# Nanobody designs against a KTSC domain-containing protein

The target, a KTSC domain-containing protein from Bacillota: MGGTAMKKSIDGKVINMDFVEGKTLSTVGYDDESKVLAIEFTRGPVHVYNEVPKNVFDELLKAPSPDVYFDEKIRYVYKNRRVW

The starting nanobody, numbered sequentially along its chain: QVQLVESGGGSVQAGGSLRLSCAASGTTSSILVYGWFRQAPGKEREGVAALIVSNGREYYADSVKGRFTVSLDNAKNTVYLQMNSLKPEDTALYYCAALARGSRSLNSNNVWTYWGQGTQVTVSA

The two are predicted to dock like this:
Amino acid sequence: MGGTAMKKSIDGKVINMDFVEGKTLSTVGYDDESKVLAIEFTRGPVHVYNEVPKNVFDELLKAPSPDVYFDEKIRYVYKNRRVW
Amino acid sequence: QVQLVESGGGSVQAGGSLRLSCAASGTTSSILVYGWFRQAPGKEREGVAALIVSNGREYYADSVKGRFTVSLDNAKNTVYLQMNSLKPEDTALYYCAALARGSRSLNSNNVWTYWGQGTQVTVSA
């Protein structure tokens, strides 16, 4: 179903945000056209991570702990900025 | 297993209000996110609102922000959708949905595990 994800407008693009079972991560989304990974943290901020391969997003979604995967594979690897 | 039963739908004039309820039963402790979706005739189902159980964070579609409020009564295992300032374009079949622990890691997408049967909301001009 095309309407099963929650959509969020980020940098003028609509990104489908998936809920994750994390203590620090709340939702994550990916824009394949721009290779941007969007992360909304449980405290509220939203960050975008640039030049993220699609497989990294897929692995984050499958990770037993999204928080651990993020800290080990994403947080210090990709350039990012806060957008909210 | 979880069962979801919506109620509170009906007909209302534009500008009016309705409150939808979704009673959850069964293994409700496994629920991570409650969601409200709607589907108008001839249109795709769309997300309306969602609530994360662990921290109470709310999400809204742009078309309903400021008019709709999602809430959860944990004691009753009931999620609500308060719909104010209703418009004819809000006319749709409204569904309650739940995303359960463990359901997402086995799929390529974050599929909502449980769905109610829907409750009709009709808003007349």

All structures and effects here are computed, not measured, and come from comparing predicted interfaces.

## Design 1: A50L, N110H

Problem: The starting nanobody has no reliable pose, so its residues have no assignable contacts. What do A50L in CDR2 and N110H in CDR3 do?

Solution: The pair is predicted to be harmful. The pose remains uncertain, leaving no contacts to explain why.

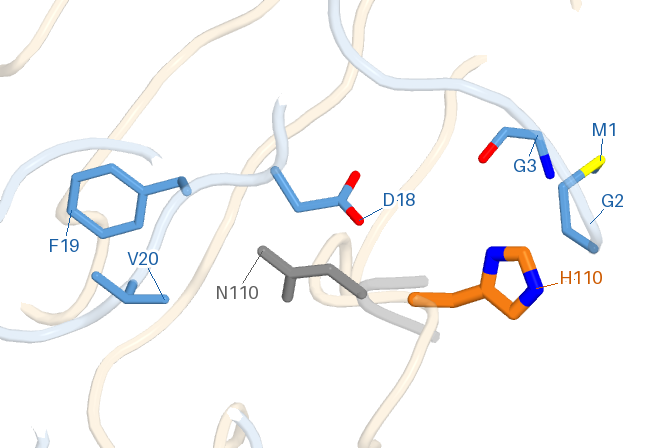
N110H near target M1–G3 and D18–V20, with the old side chain gray, the new one orange and target residues blue. Throughout, dashed lines are the polar contacts of just the one model drawn; a bond that most other predictions lack is treated as absent in the text.

## Design 2: Y59W, W112Q

Problem: The start remains the incumbent, or best design so far. What if its CDR2 takes Y59W and its CDR3 takes W112Q?

Solution: This design is expected to be a weaker binder, again without a dependable placement.

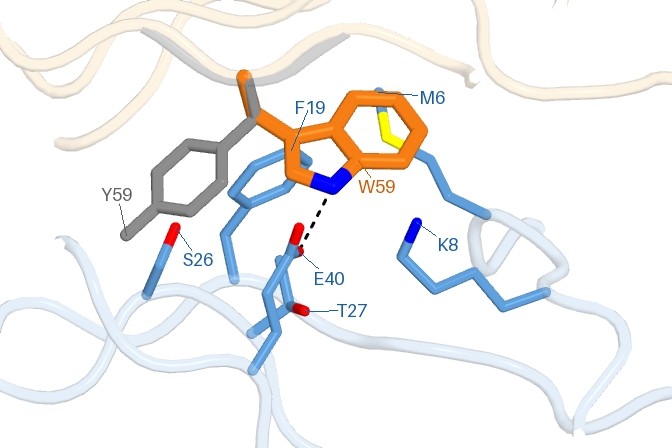
Y59W in superposition, with target M6, F19 and E40.

## Design 3: L32G, V33A, R104G

Problem: How does the start respond to smaller residues in CDR1 (L32G, V33A) and CDR3 (R104G)?

Solution: Trimming them is predicted to be deleterious. No trustworthy interface emerges to suggest a cause.

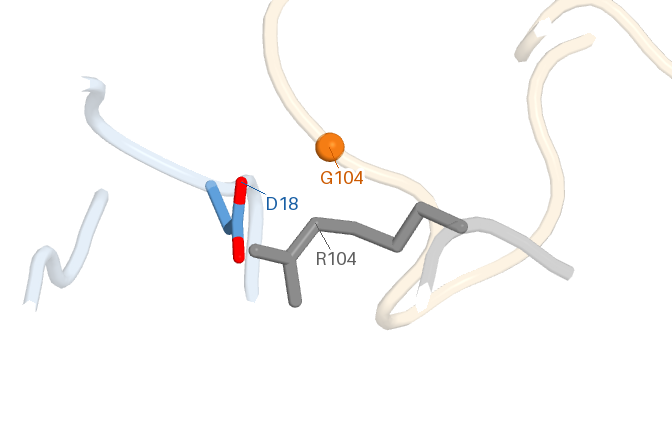
R104G in superposition, with target D18.

## Design 4: Y59F, R101Y

Problem: Y59F removes a CDR2 hydroxyl, and R101Y swaps a CDR3 charge for an aromatic ring. How does the start fare with both?

Solution: The result is expected to be a far stronger binder and becomes the incumbent. In a now credible pose, F59 rests against target M6, F19, S26, T27 and E40, while Y101 grazes target E21. Phenylalanine plausibly suits this partly nonpolar patch, though neither substitution is tested alone.

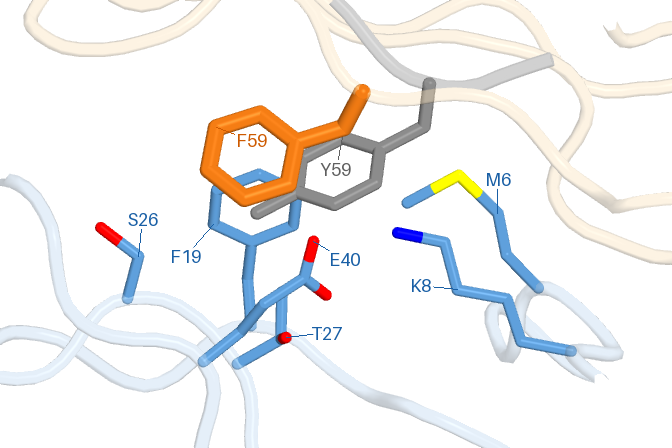
Y59F among target M6, F19, S26, T27 and E40.

## Design 5: F59W, G102Y, W112Y

Problem: Binder F59 fills that patch, G102 makes a backbone hydrogen bond to target E21, and W112 lies against target T4 and F19. What follows from F59W, G102Y and W112Y?

Solution: Together they are predicted to be strongly harmful. The pose becomes uncertain, perhaps because larger residues crowd positions 59 and 102.

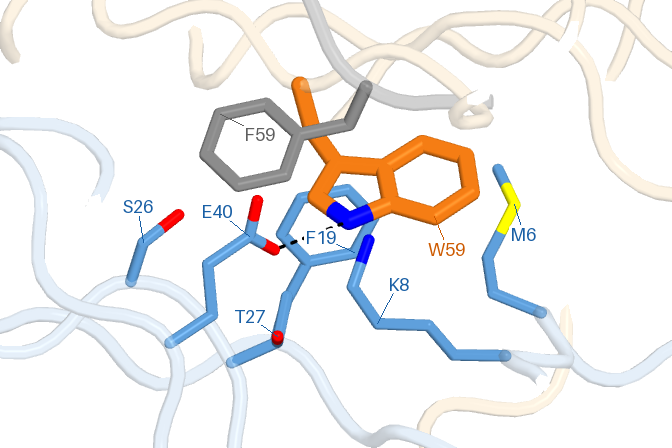
F59W with target M6, F19, S26, T27 and E40.

## Design 6: S54D, R57K, S103A

Problem: Binder S54 and S103 lack steady contacts. R57 forms a salt bridge with target E40 and hydrogen bonds to the backbone of target F41, T42 and G44. What do S54D, R57K and S103A bring?

Solution: The set is predicted to be beneficial and is carried forward. D54 forms a salt bridge with target R43, and A103 brushes target E21. K57 keeps the E40, F41 and G44 bonds and also packs against E40. Binder I52 and Y101 gain contacts with target T42 and K23, respectively. The extra charge pair may contribute, but its share is unknown.

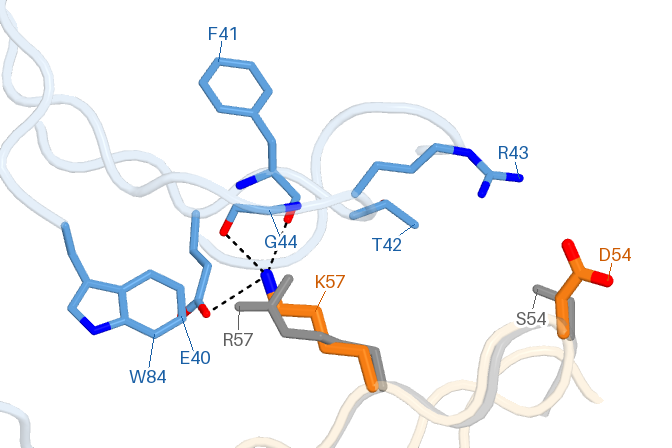
R57K and S54D beside target E40–G44.

## Design 7: D54T, G102K

Problem: The incumbent's D54 pairs with target R43, and its G102 bonds to target E21. What is the effect of D54T and G102K?

Solution: A much weaker binder is expected. Neither new residue holds a steady contact, and the pose shifts. Framework R45 and G47 lose hydrogen bonds to target G2 and A5, which new packing elsewhere apparently cannot offset.

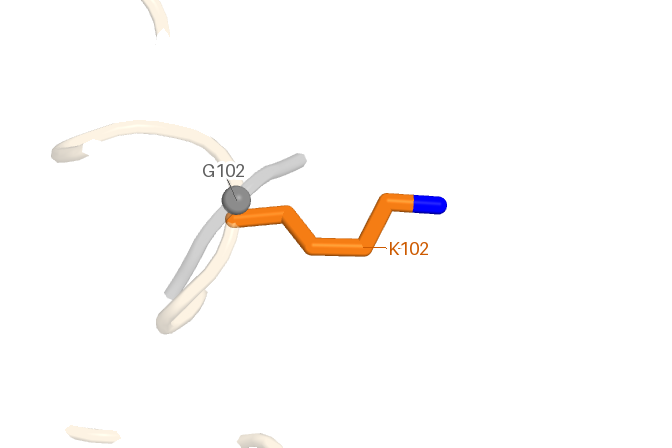
G102K in superposition, with no target residue close enough to draw.

## Design 8: F59N, A103T, R104K

Problem: Binder F59 covers the patch around target F19, and A103 grazes target E21. R104 forms a salt bridge with E21 and bonds to target A63's backbone. How do F59N, A103T and R104K compare?

Solution: They are predicted to be harmful. N59 keeps target M6 and F19 and bonds to K8, but gives up S26, T27 and E40. T103 still grazes E21. K104 bonds to the backbone of target L61 and A63 but lacks the salt bridge. The new hydrogen bonds probably cannot repay these losses.

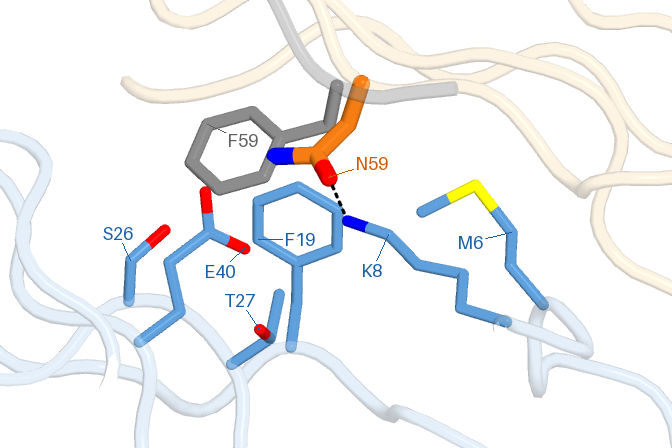
F59N with target M6, K8, F19 and S26.

## Design 9: K57M, V111I

Problem: Binder K57 engages target E40, F41 and G44, while V111 sits against target F19, V20 and E21. What happens with K57M and V111I?

Solution: The pair is predicted to be highly deleterious, and no reliable pose remains. Methionine can neither form lysine's salt bridge nor donate its hydrogen bonds, a likely factor, though I111 may matter too.

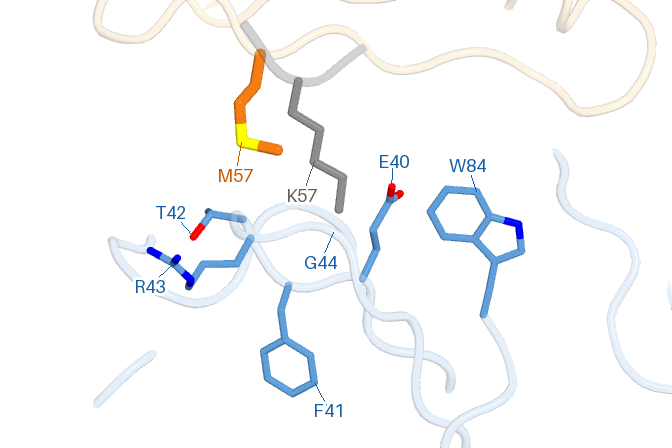
K57M beside target E40–G44.

## Design 10: D54N, L99R, W112M

Problem: Binder D54 pairs with target R43, L99 touches target F19, and W112 touches target T4 and F19. Where do D54N, L99R and W112M lead?

Solution: This design is expected to be a far weaker binder, with uncertain placement. Removing a charge pair while putting arginine beside a nonpolar ring and shrinking tryptophan could explain it.

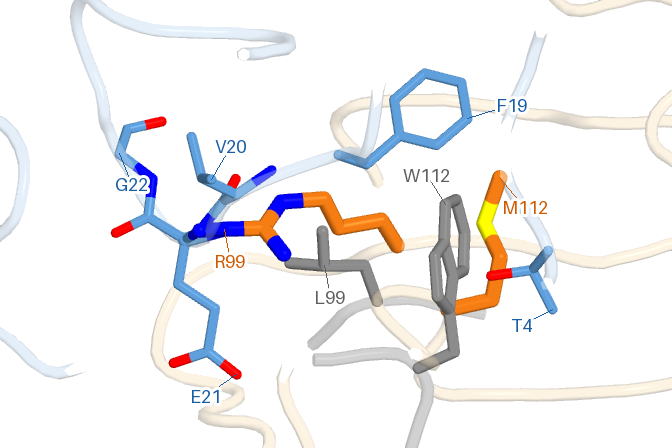
L99R and W112M with target T4 and F19–G22.

## Design 11: F59Q, L99I

Problem: Binder F59 and L99 both contact target F19, and F59 also reaches M6, S26, T27 and E40. What do F59Q and L99I do?

Solution: They are predicted to be very harmful. I99 retains F19. Q59 retains M6 and F19 and hydrogen-bonds to target K8 and S26, but leaves T27 and E40. Binder K57 also loses its E40 packing and G44 bond. As with asparagine, an amide seems a poor replacement for the broad ring.

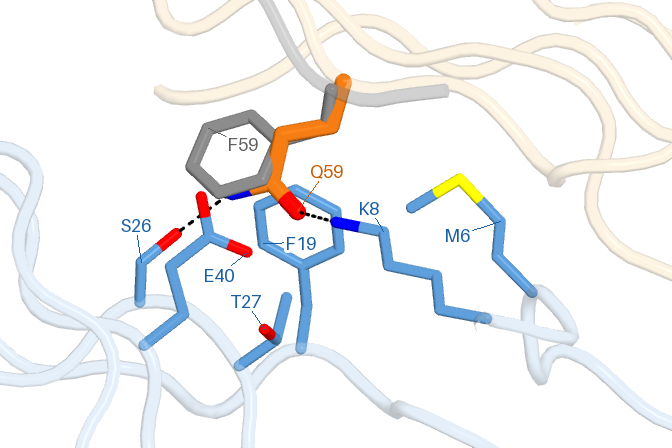
F59Q with target M6, K8, F19 and S26.

## Design 12: A100L, A103G

Problem: Binder A100 and A103 touch target E21 only lightly. What comes of A100L and A103G?

Solution: A weaker binder is expected. Neither replacement contacts the target steadily, and the pose moves, costing binder R45 and N55 their bonds to target G2 and T42 despite some new packing. These positions may matter through loop shape.

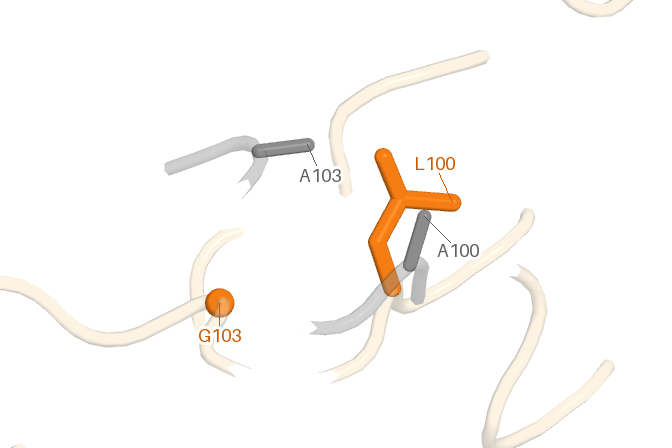
A100L and A103G in superposition, with no target residue close enough to draw.

## Design 13: N55D, K57T, G102H

Problem: Binder N55 bonds to target T42's backbone, K57 pairs with target E40, and G102 bonds to target E21. How do N55D, K57T and G102H fare?

Solution: The combination is predicted to be strongly deleterious, and the pose is unresolved. Losing a positive charge and adding a negative one near acidic E40 is a plausible cause, as is bulk at 102.

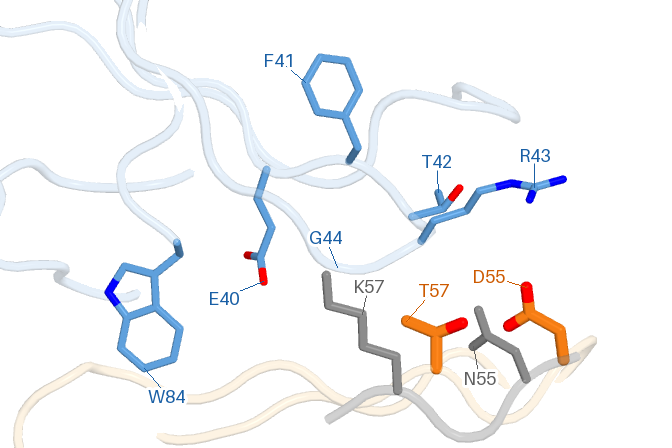
K57T and N55D beside target E40–G44.

## Design 14: F59Y, G102Y

Problem: Binder F59 rests on the target's F19 patch, and G102 bonds to target E21. What if F59Y and G102Y put tyrosine at both?

Solution: The outcome is expected to be a much weaker binder, lacking a dependable pose. The restored hydroxyl, the lost glycine or both could be responsible.

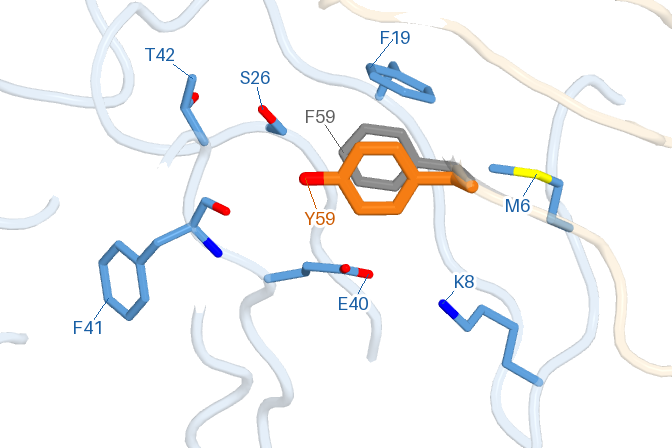
F59Y in superposition, with target M6, F19, S26 and E40.

## Design 15: A50T, N55D, R104N

Problem: Binder A50 touches target F19, N55 bonds to target T42, and R104 engages target E21 and A63. What results from A50T, N55D and R104N?

Solution: These substitutions are predicted to be very harmful, leaving no credible pose. Asparagine cannot form the E21 salt bridge, and aspartate lacks the old amide's hydrogen-bond donor, so several losses may add up.

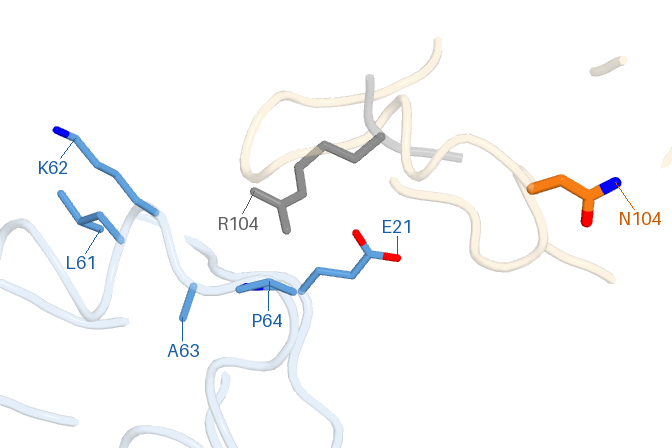
R104N in superposition, with target E21 and L61–P64.

## Design 16: V33P, L106S

Problem: Binder V33 in CDR1 lies against target F19, while L106 in CDR3 has no steady contact. What do V33P and L106S do?

Solution: The pair is predicted to be helpful and is kept. P33 still meets F19, S106 has no steady partner, and binder I52 loses target T42. The contacts do not explain the gain, though proline might stiffen the loop.

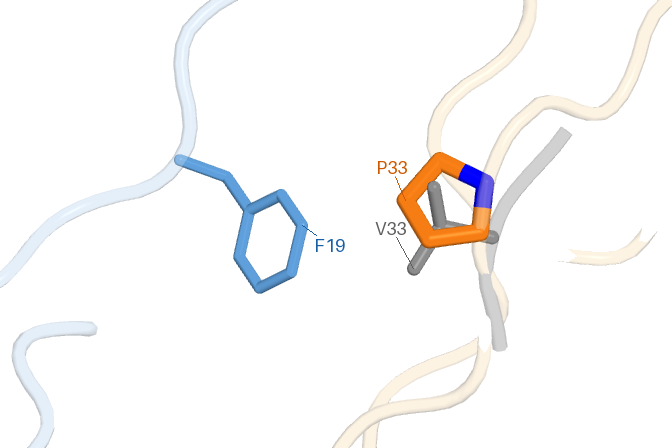
V33P beside target F19.

## What the predictions favor

Design 16 is the best overall and is expected to be a far stronger binder than the start. It carries V33P, S54D, R57K, Y59F, R101Y, S103A and L106S.

Its sequence: QVQLVESGGGSVQAGGSLRLSCAASGTTSSILPYGWFRQAPGKEREGVAALIVDNGKEFYADSVKGRFTVSLDNAKNTVYLQMNSLKPEDTALYYCAALAYGARSSNSNNVWTYWGQGTQVTVSA

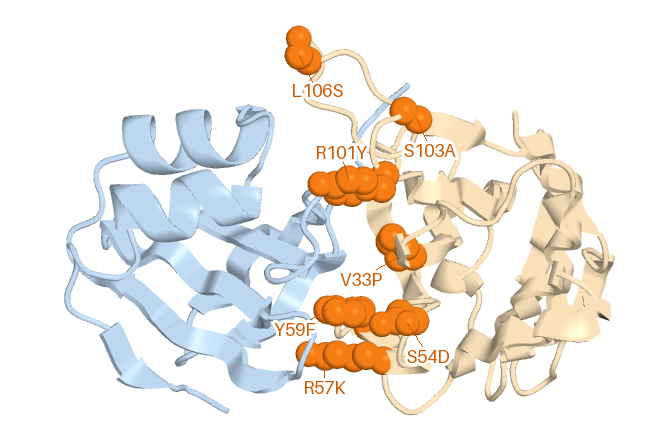
The final complex, with the target pale blue, the binder pale orange and side chains that differ from the start as orange spheres.

Because substitutions come in groups, each position's preference is an inference. The predictions favor a nonpolar cluster around target F19, supplied by binder P33, A50, F59, V111 and W112. Phenylalanine is preferred at 59, where it also covers target M6, S26, T27 and E40.

Around this cluster, they favor lysine or arginine at 57 for target E40, arginine at 104 for target E21, and asparagine at 55 for target T42's backbone. Binder L99, Y101 and G102 also meet E21. Aspartate at 54 accompanies one gain, although its salt bridge with target R43 is not among the final contacts. The framework holds the target's N-terminal stretch through backbone hydrogen bonds from R45, G47 and D62 and packing by F37, A61 and W115.

The predictions disfavor designs with amides or larger rings at 59, bulky replacements for G102, aspartate at 55, smaller residues at 112, or no positive charge at 57 or 104.